Engineer: The target is a DNA-binding protein from Alphaproteobacteria: MDIRDIFAQNIRRVRRQRGVSQEELASLANIDRTYVSALERSVYSASLDVVASIAKALDVEPHELLLKSRRN

The starting antibody Fv is: VH: QVQLQQPGAELVKPGTSMKLSCKASGYTFTSFILHWVKQRPGQGLEWIGMIKTSKGIAKYNENFKSKATLTVDKSSSTAYMQFSSLTSEDSAVYYCVRLRLSDFSGVLSAAYWGQGTTLTVSS VL: DIVLTQSPASLAVSLGQRATISCRASESLEYDGENKLHWYQQKPGQPPKLLIFRASNLASGIPVRFSGSGSRTDFTLTINPVEADDVATYYCHQTNQLPYTFGSGTKLEIK

Predicted complex (target, then binder):
Amino acid sequence: MDIRDIFAQNIRRVRRQRGVSQEELASLANIDRTYVSALERSVYSASLDVVASIAKALDVEPHELLLKSRRN
Amino acid sequence: QVQLQQPGAELVKPGTSMKLSCKASGYTFTSFILHWVKQRPGQGLEWIGMIKTSKGIAKYNENFKSKATLTVDKSSSTAYMQFSSLTSEDSAVYYCVRLRLSDFSGVLSAAYWGQGTTLTVSS
Amino acid sequence: DIVLTQSPASLAVSLGQRATISCRASESLEYDGENKLHWYQQKPGQPPKLLIFRASNLASGIPVRFSGSGSRTDFTLTINPVEADDVATYYCHQTNQLPYTFGSGTKLEIK
């Protein structure tokens, strides 16, 4: 599984578990909402700074968003 | 079972600072965003801002940035909105709200509103 | 900011008849195939109560006589049949763009 797919799936999973919309996540992470949408569709490769900002906004460590182990 | 408890009424003088409380129960406080909404008597609703309770990160409607400060006390599961300097235009009902209006299906969407605090600023 | 214009401002309907309330947004509320428009009922002295979320989904515990329709900029709340318990003010609410905004409200009365 591509690292972009892993990141996309983890963002979506954690964001939904916390009841955070894409707009709310983008605001909390100080990034564009369309960028969040594109990341969740595996269209872009995020910078390390973006990974860190999203992790902080979702209250997880950055590495948790990059691990392949999903819900099962 | 989700509850957001707010004081029913507060009466204060102009020019003072005050902090409105919202005590959460029935869920894991730090896992959700809380929102604050203003409703003036006989008028519509205004979104004030939101706070990510786990880290205390707040975002504001531009119209309220100089008026309100959102904070949390995680140990008591309580969110606060503090006013900088009260005027009669701040007289309103203030709600805290847990919104879960998911962007994606598969999660039950809900909105949990506190009962609201009626703030009266009177000289 | 997205402006929500509700019409009418007030509405009087006979028991058993249909009430229709319109909400128009200044920008599309559609994002990724979802319309981020919600409907609330508010009775005096109470907080708003969620009726419809994401344009057409009925909230838990809400009677099926409430329904929502529309997309993008034009949305409708329908109450059919109207019952005495429906006397309230109804608000549309958008969560597509911060700051979140509300319509000005529609007051429903029984004739």

Analyst: Every structure and outcome here is a computed prediction, and none has been confirmed by experiment.

Engineer: Numbering sequentially along each chain, what does S to G at position 105 of VH, in CDR-H3, do?

Analyst: The starting design has no reliable placement on the target, so the serine has no known partner. The edit is predicted to impair binding. Placement stays uncertain, leaving no contacts to explain why.

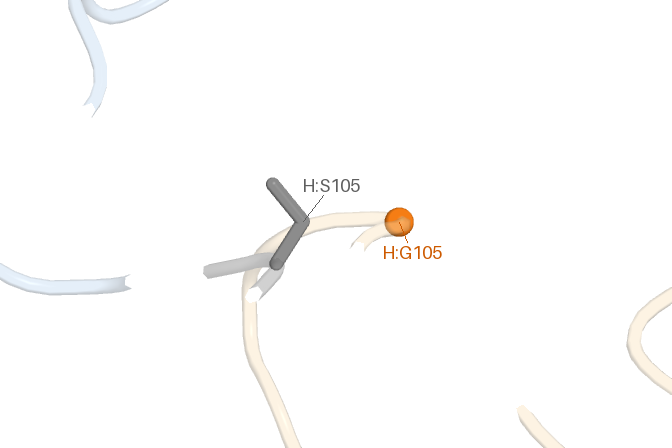
VH S105G with the old binder overlaid on the new pose and no target residue near enough to draw; close-ups show old side chains gray, new ones orange and target residues blue. The close-ups each come from a single predicted structure, whose polar contacts are dashed; the description keeps to bonds found in a majority of the models.

Engineer: What about K to L at position 52 of VH, in CDR-H2?

Analyst: The lysine's partners are also unknown. Predicted affinity rises, and this variant becomes the reference. The leucine rests against target A57, a small nonpolar residue that probably suits an uncharged neighbor better.

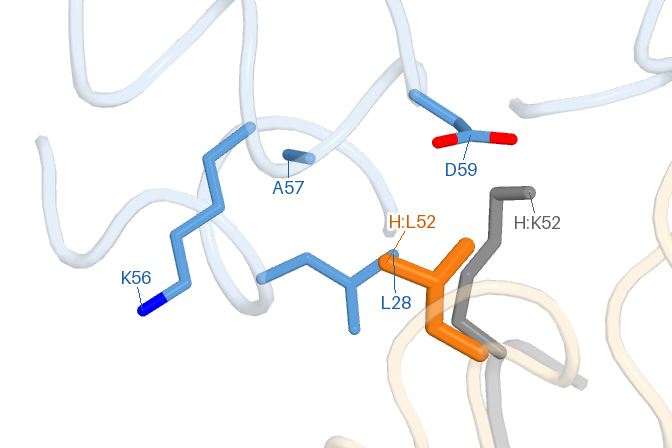
VH K52L with target L28, K56, A57 and D59.

Engineer: Suppose we combine I to K at position 33 of VH with N to E at position 96 and Q to K at position 97 of VL.

Analyst: VH I33 lies against target E24 and L28. VL N96 hydrogen-bonds to target R33, and VL Q97 grazes target E23 and R33. Predicted binding is much weaker, with no dependable pose. Lysine may suit the leucine surface poorly, but the edits can't be separated.

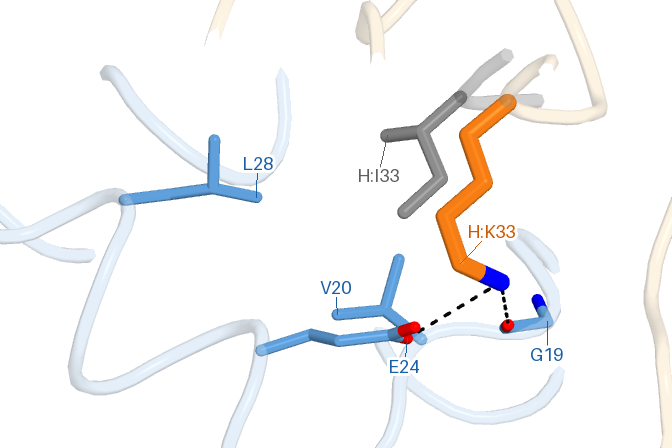
VH I33K with target G19, V20, E24 and L28.

Engineer: And S to Y at position 54 of VH?

Analyst: This serine sits against D59 in a target loop. Predicted affinity falls sharply and the placement becomes unreliable. The ring may be too large for that spot.

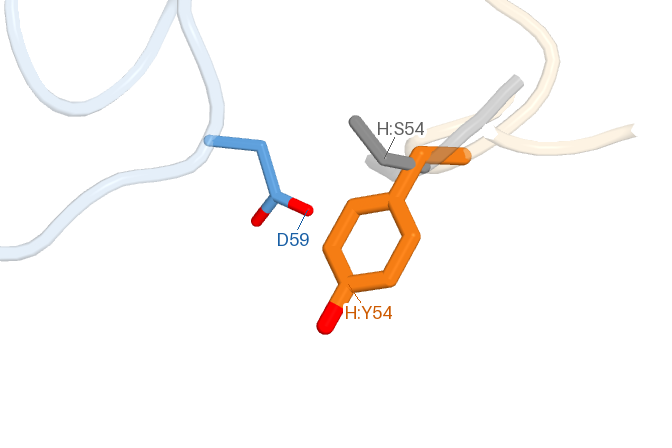
VH S54Y with target D59.

Engineer: How does Y to D at position 100 of VL fare?

Analyst: This CDR-L3 tyrosine leans on target E24 and hydrogen-bonds to it. The edit is predicted to diminish binding greatly, and no clear pose remains. Aspartate probably gives up both contacts while bringing negative charge toward a glutamate.

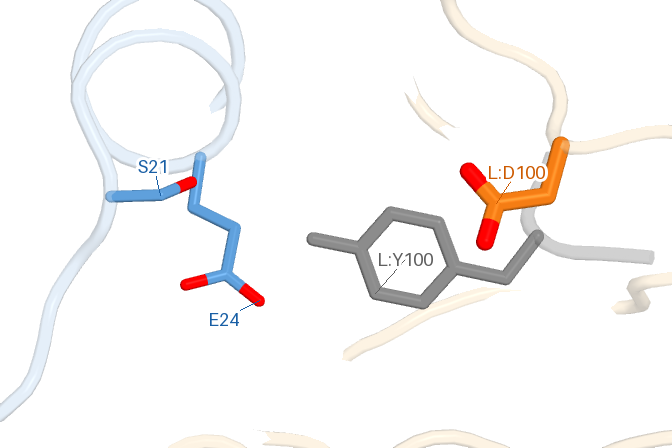
VL Y100D with target S21 and E24.

Engineer: Take L to I at position 52 and S to N at position 54 of VH, plus Y to F at position 31 of VL.

Analyst: VH L52 touches target A57, and VH S54 touches target D59. VL Y31 hydrogen-bonds to target Q22 and lies against R33. Predicted binding is far weaker, with the docking unresolved. Phenylalanine lacks the hydroxyl for that bond, though either VH edit could also be responsible.

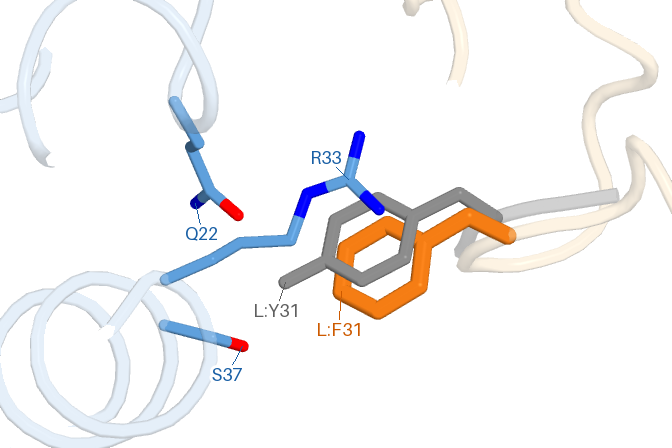
VL Y31F overlaid on the reference pose, with target Q22, R33 and S37.

Engineer: What does I to F at position 33 of VH do alone?

Analyst: The isoleucine, in CDR-H1, meets E24 and L28 along one face of a target helix. Predicted affinity drops steeply, and the pose is uncertain. Both side chains are hydrophobic, so shape or size is the likely problem.

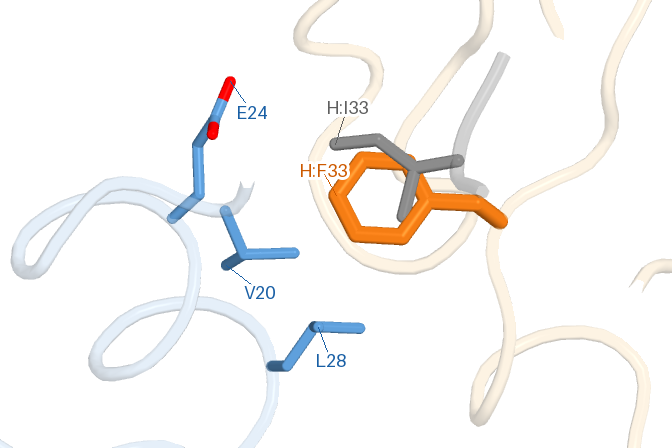
VH I33F with target V20, E24 and L28.

Engineer: And L to K at position 98 of VL?

Analyst: The leucine presses against target E23, with a backbone hydrogen bond as well. The edit is predicted to impair binding severely, leaving no trustworthy pose. Despite the nearby acid, leucine's fit may matter more than an opposite charge.

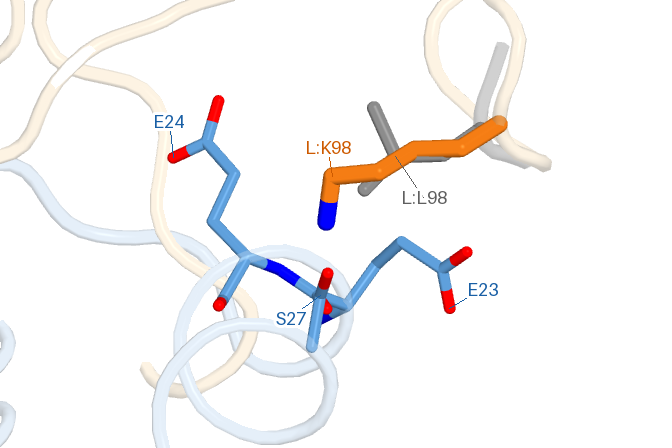
VL L98K overlaid on the reference pose, with target E23, E24 and S27.

Engineer: Consider S to D at position 54 of VH, with D to N at position 32 and N to Y at position 96 of VL.

Analyst: VH S54 adjoins target D59, VL D32 forms a salt bridge with target R41, and VL N96 bonds to target R33. Predicted binding is much weaker, without a settled placement. Pairing two acids, neutralizing the salt bridge or crowding the arginine could each contribute.

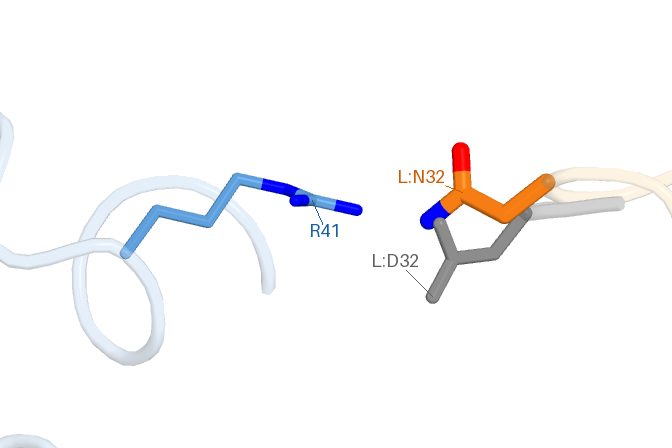
VL D32N overlaid on the reference pose, with target R41.

Engineer: What about T to P at position 53 and S to T at position 102 of VH, with Q to R at position 97 of VL?

Analyst: VH T53 has no consistent partner, VH S102 brushes target V20 and S21, and VL Q97 brushes target E23 and R33. The combination is predicted to boost binding greatly and becomes the reference.

Neither new VH residue keeps a steady contact, and VL R97 sits near the like charge of target R33, so their own contacts don't explain the gain. Elsewhere, VH S31, I57 and F104 now meet target R18, L28 and R15 respectively, while VH K55 loses a contact with target D59. The loops may sit better, perhaps stiffened by proline, but no edit can be credited alone.

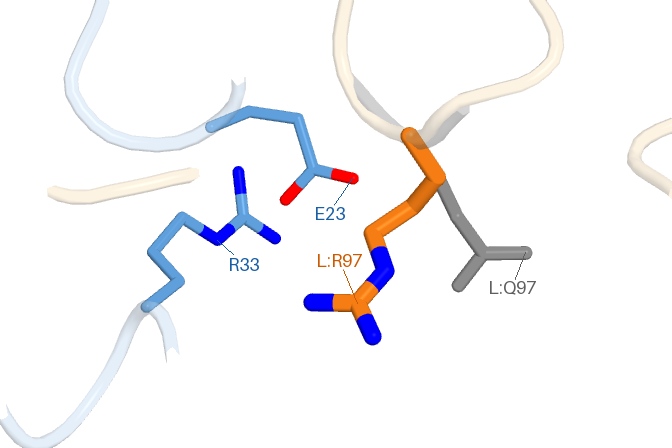
VL Q97R with target E23 and R33.

Engineer: Suppose we make F to Q at position 32 and L to Q at position 52 of VH, and Y to Q at position 31 of VL.

Analyst: VH F32 touches target R18, VH L52 touches target A57, and VL Y31 engages target Q22 and R33. Predicted binding is essentially unchanged, so the reference stays.

VH Q32 still meets target R18. VH Q52 rests on target L28 and hydrogen-bonds to the backbone of K56 and A57. VL Q31 bonds to target R33 instead of Q22, while VL N96 loses a bond to that arginine and VL R97 is no longer close to it. Gains and losses may cancel.

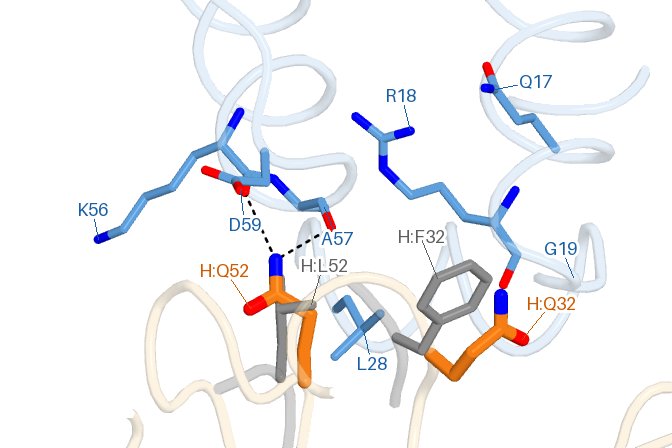
VH L52Q and F32Q with target Q17, R18, G19, L28, K56, A57 and D59.

Engineer: How about S to T at position 54 of VH?

Analyst: In this reference, the serine hydrogen-bonds to target D59. Predicted affinity falls. Threonine still touches the aspartate but loses the bond, and VH S31 parts from target R18. The added methyl may turn the hydroxyl away.

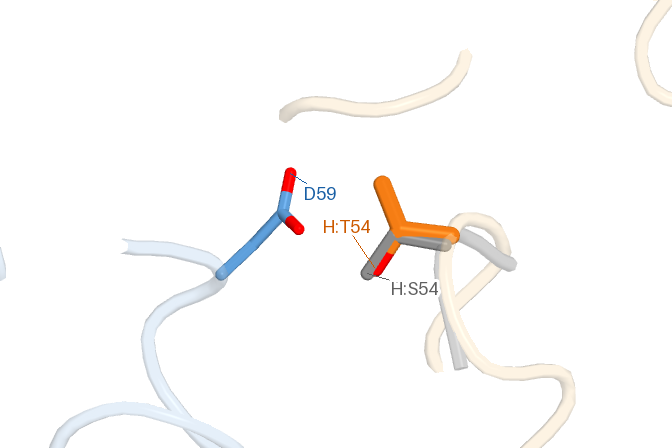
VH S54T with target D59.

Engineer: And F to Y at position 32 and S to F at position 54 of VH, with L to F at position 98 of VL?

Analyst: The original residues contact target R18, D59 and E23 respectively. These edits are predicted to diminish binding sharply, and the pose becomes doubtful. A ring at VH 54 is a suspect, given the tyrosine result, but it isn't isolated here.

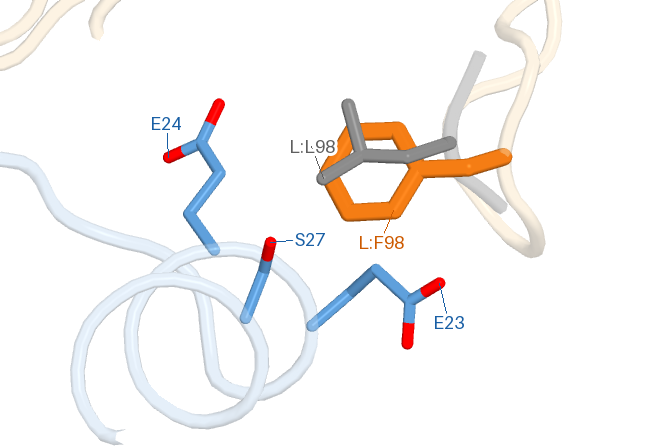
VL L98F with target E23, E24 and S27.

Engineer: What does N to Q at position 96 of VL do?

Analyst: The asparagine holds target R33 through both backbone and side chain. Predicted binding is far weaker. Glutamine keeps only the backbone bond, and a new bond from VL Y31 to target S37 doesn't compensate. The longer side chain probably misplaces the amide.

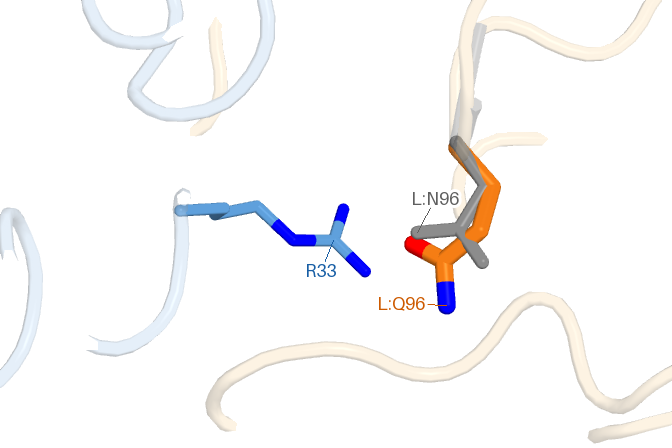
VL N96Q with target R33.

Engineer: Take I to V at position 33 of VH, with N to L at position 96 and R to L at position 97 of VL.

Analyst: VH I33 contacts target V20, E24 and L28, VL N96 bonds to target R33, and VL R97 lies near that arginine. Predicted affinity falls steeply, with no reliable docking. Lost hydrophobic contact and the missing amide may outweigh any relief of charge repulsion.

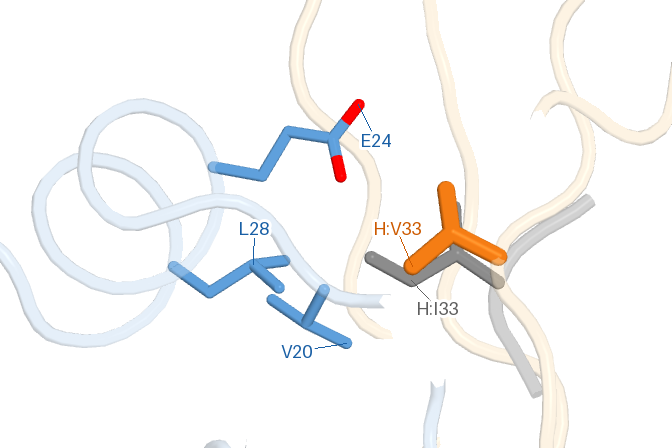
VH I33V with target V20, E24 and L28.

Engineer: What about K to Q at position 59 of VH?

Analyst: The lysine lies along target S27 and L28, hydrogen-bonding to the S27 backbone and to N30. The edit is predicted to impair binding. Glutamine keeps the S27 contacts but loses L28 and N30, probably for lack of reach.

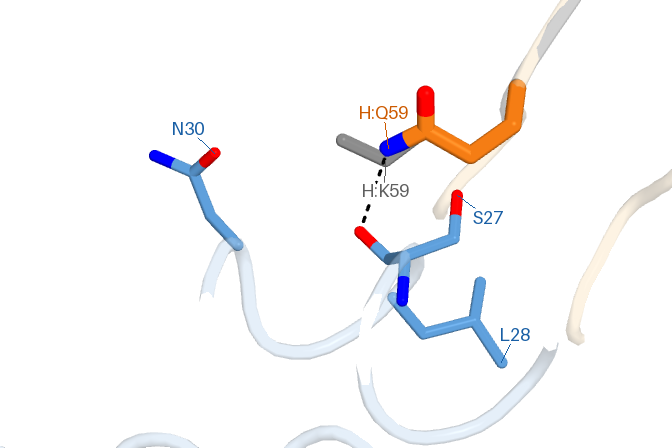
VH K59Q with target S27, L28 and N30.

Engineer: And, all in VH, K to H at position 59, D to S at position 103 and F to M at position 104?

Analyst: VH K59 spans target S27, L28 and N30. VH D103 forms a salt bridge with target R15, touches S21 and bonds to the Q22 backbone. VH F104 lies against target R15 and R16. Predicted binding is much weaker. Of those partners, histidine keeps only S27, serine none and methionine only R16. Releasing target R15 probably contributes, though the edits aren't separable.

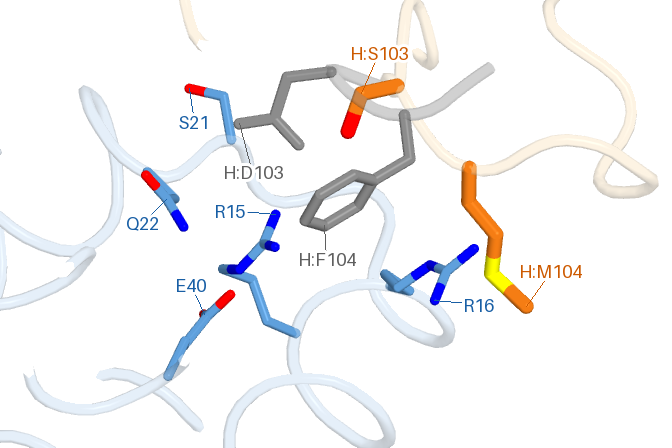
VH F104M and D103S with target R15, R16, S21, Q22 and E40.

Engineer: Which design comes out best?

Analyst: The one carrying VH K52L, T53P and S102T with VL Q97R. Its predicted binding is far stronger than the starting design's, with moderate confidence in the interface. Its sequence is: VH: QVQLQQPGAELVKPGTSMKLSCKASGYTFTSFILHWVKQRPGQGLEWIGMILPSKGIAKYNENFKSKATLTVDKSSSTAYMQFSSLTSEDSAVYYCVRLRLTDFSGVLSAAYWGQGTTLTVSS VL: DIVLTQSPASLAVSLGQRATISCRASESLEYDGENKLHWYQQKPGQPPKLLIFRASNLASGIPVRFSGSGSRTDFTLTINPVEADDVATYYCHQTNRLPYTFGSGTKLEIK

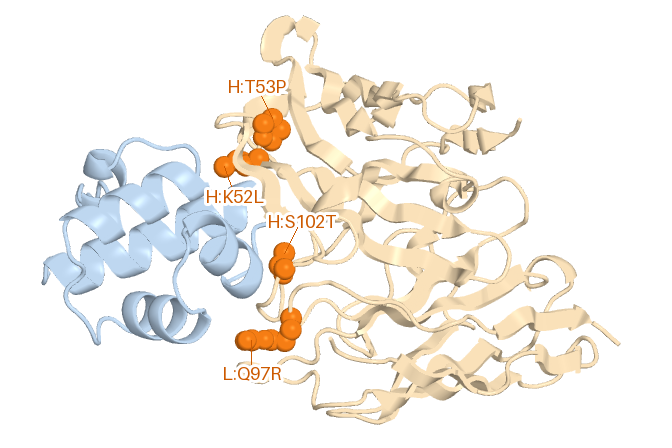
The final complex, with the target pale blue, the binder pale orange and side chains that differ from the start as orange spheres.

Engineer: So what does this target want from a binder?

Analyst: The predictions favor a close fit along the target helix bearing E23, E24 and L28: isoleucine at VH 33, leucine at VL 98, tyrosine at VL 100 and a long lysine at VH 59. Around it, they favor serine at VH 54 for target D59, asparagine at VL 96 for target R33, and an uncharged residue at VH 52, where leucine helps and glutamine appears tolerated. Aspartate and phenylalanine at VH 103 and 104, facing target R15, and the trio of VH P53, VH T102 and VL R97 have support only as groups.

They disfavor rings at VH 33 and 54, lysine at VL 98 and an acid at VL 100. Even serine to threonine or asparagine to glutamine lowers predicted affinity where a hydrogen bond seems to need exact geometry.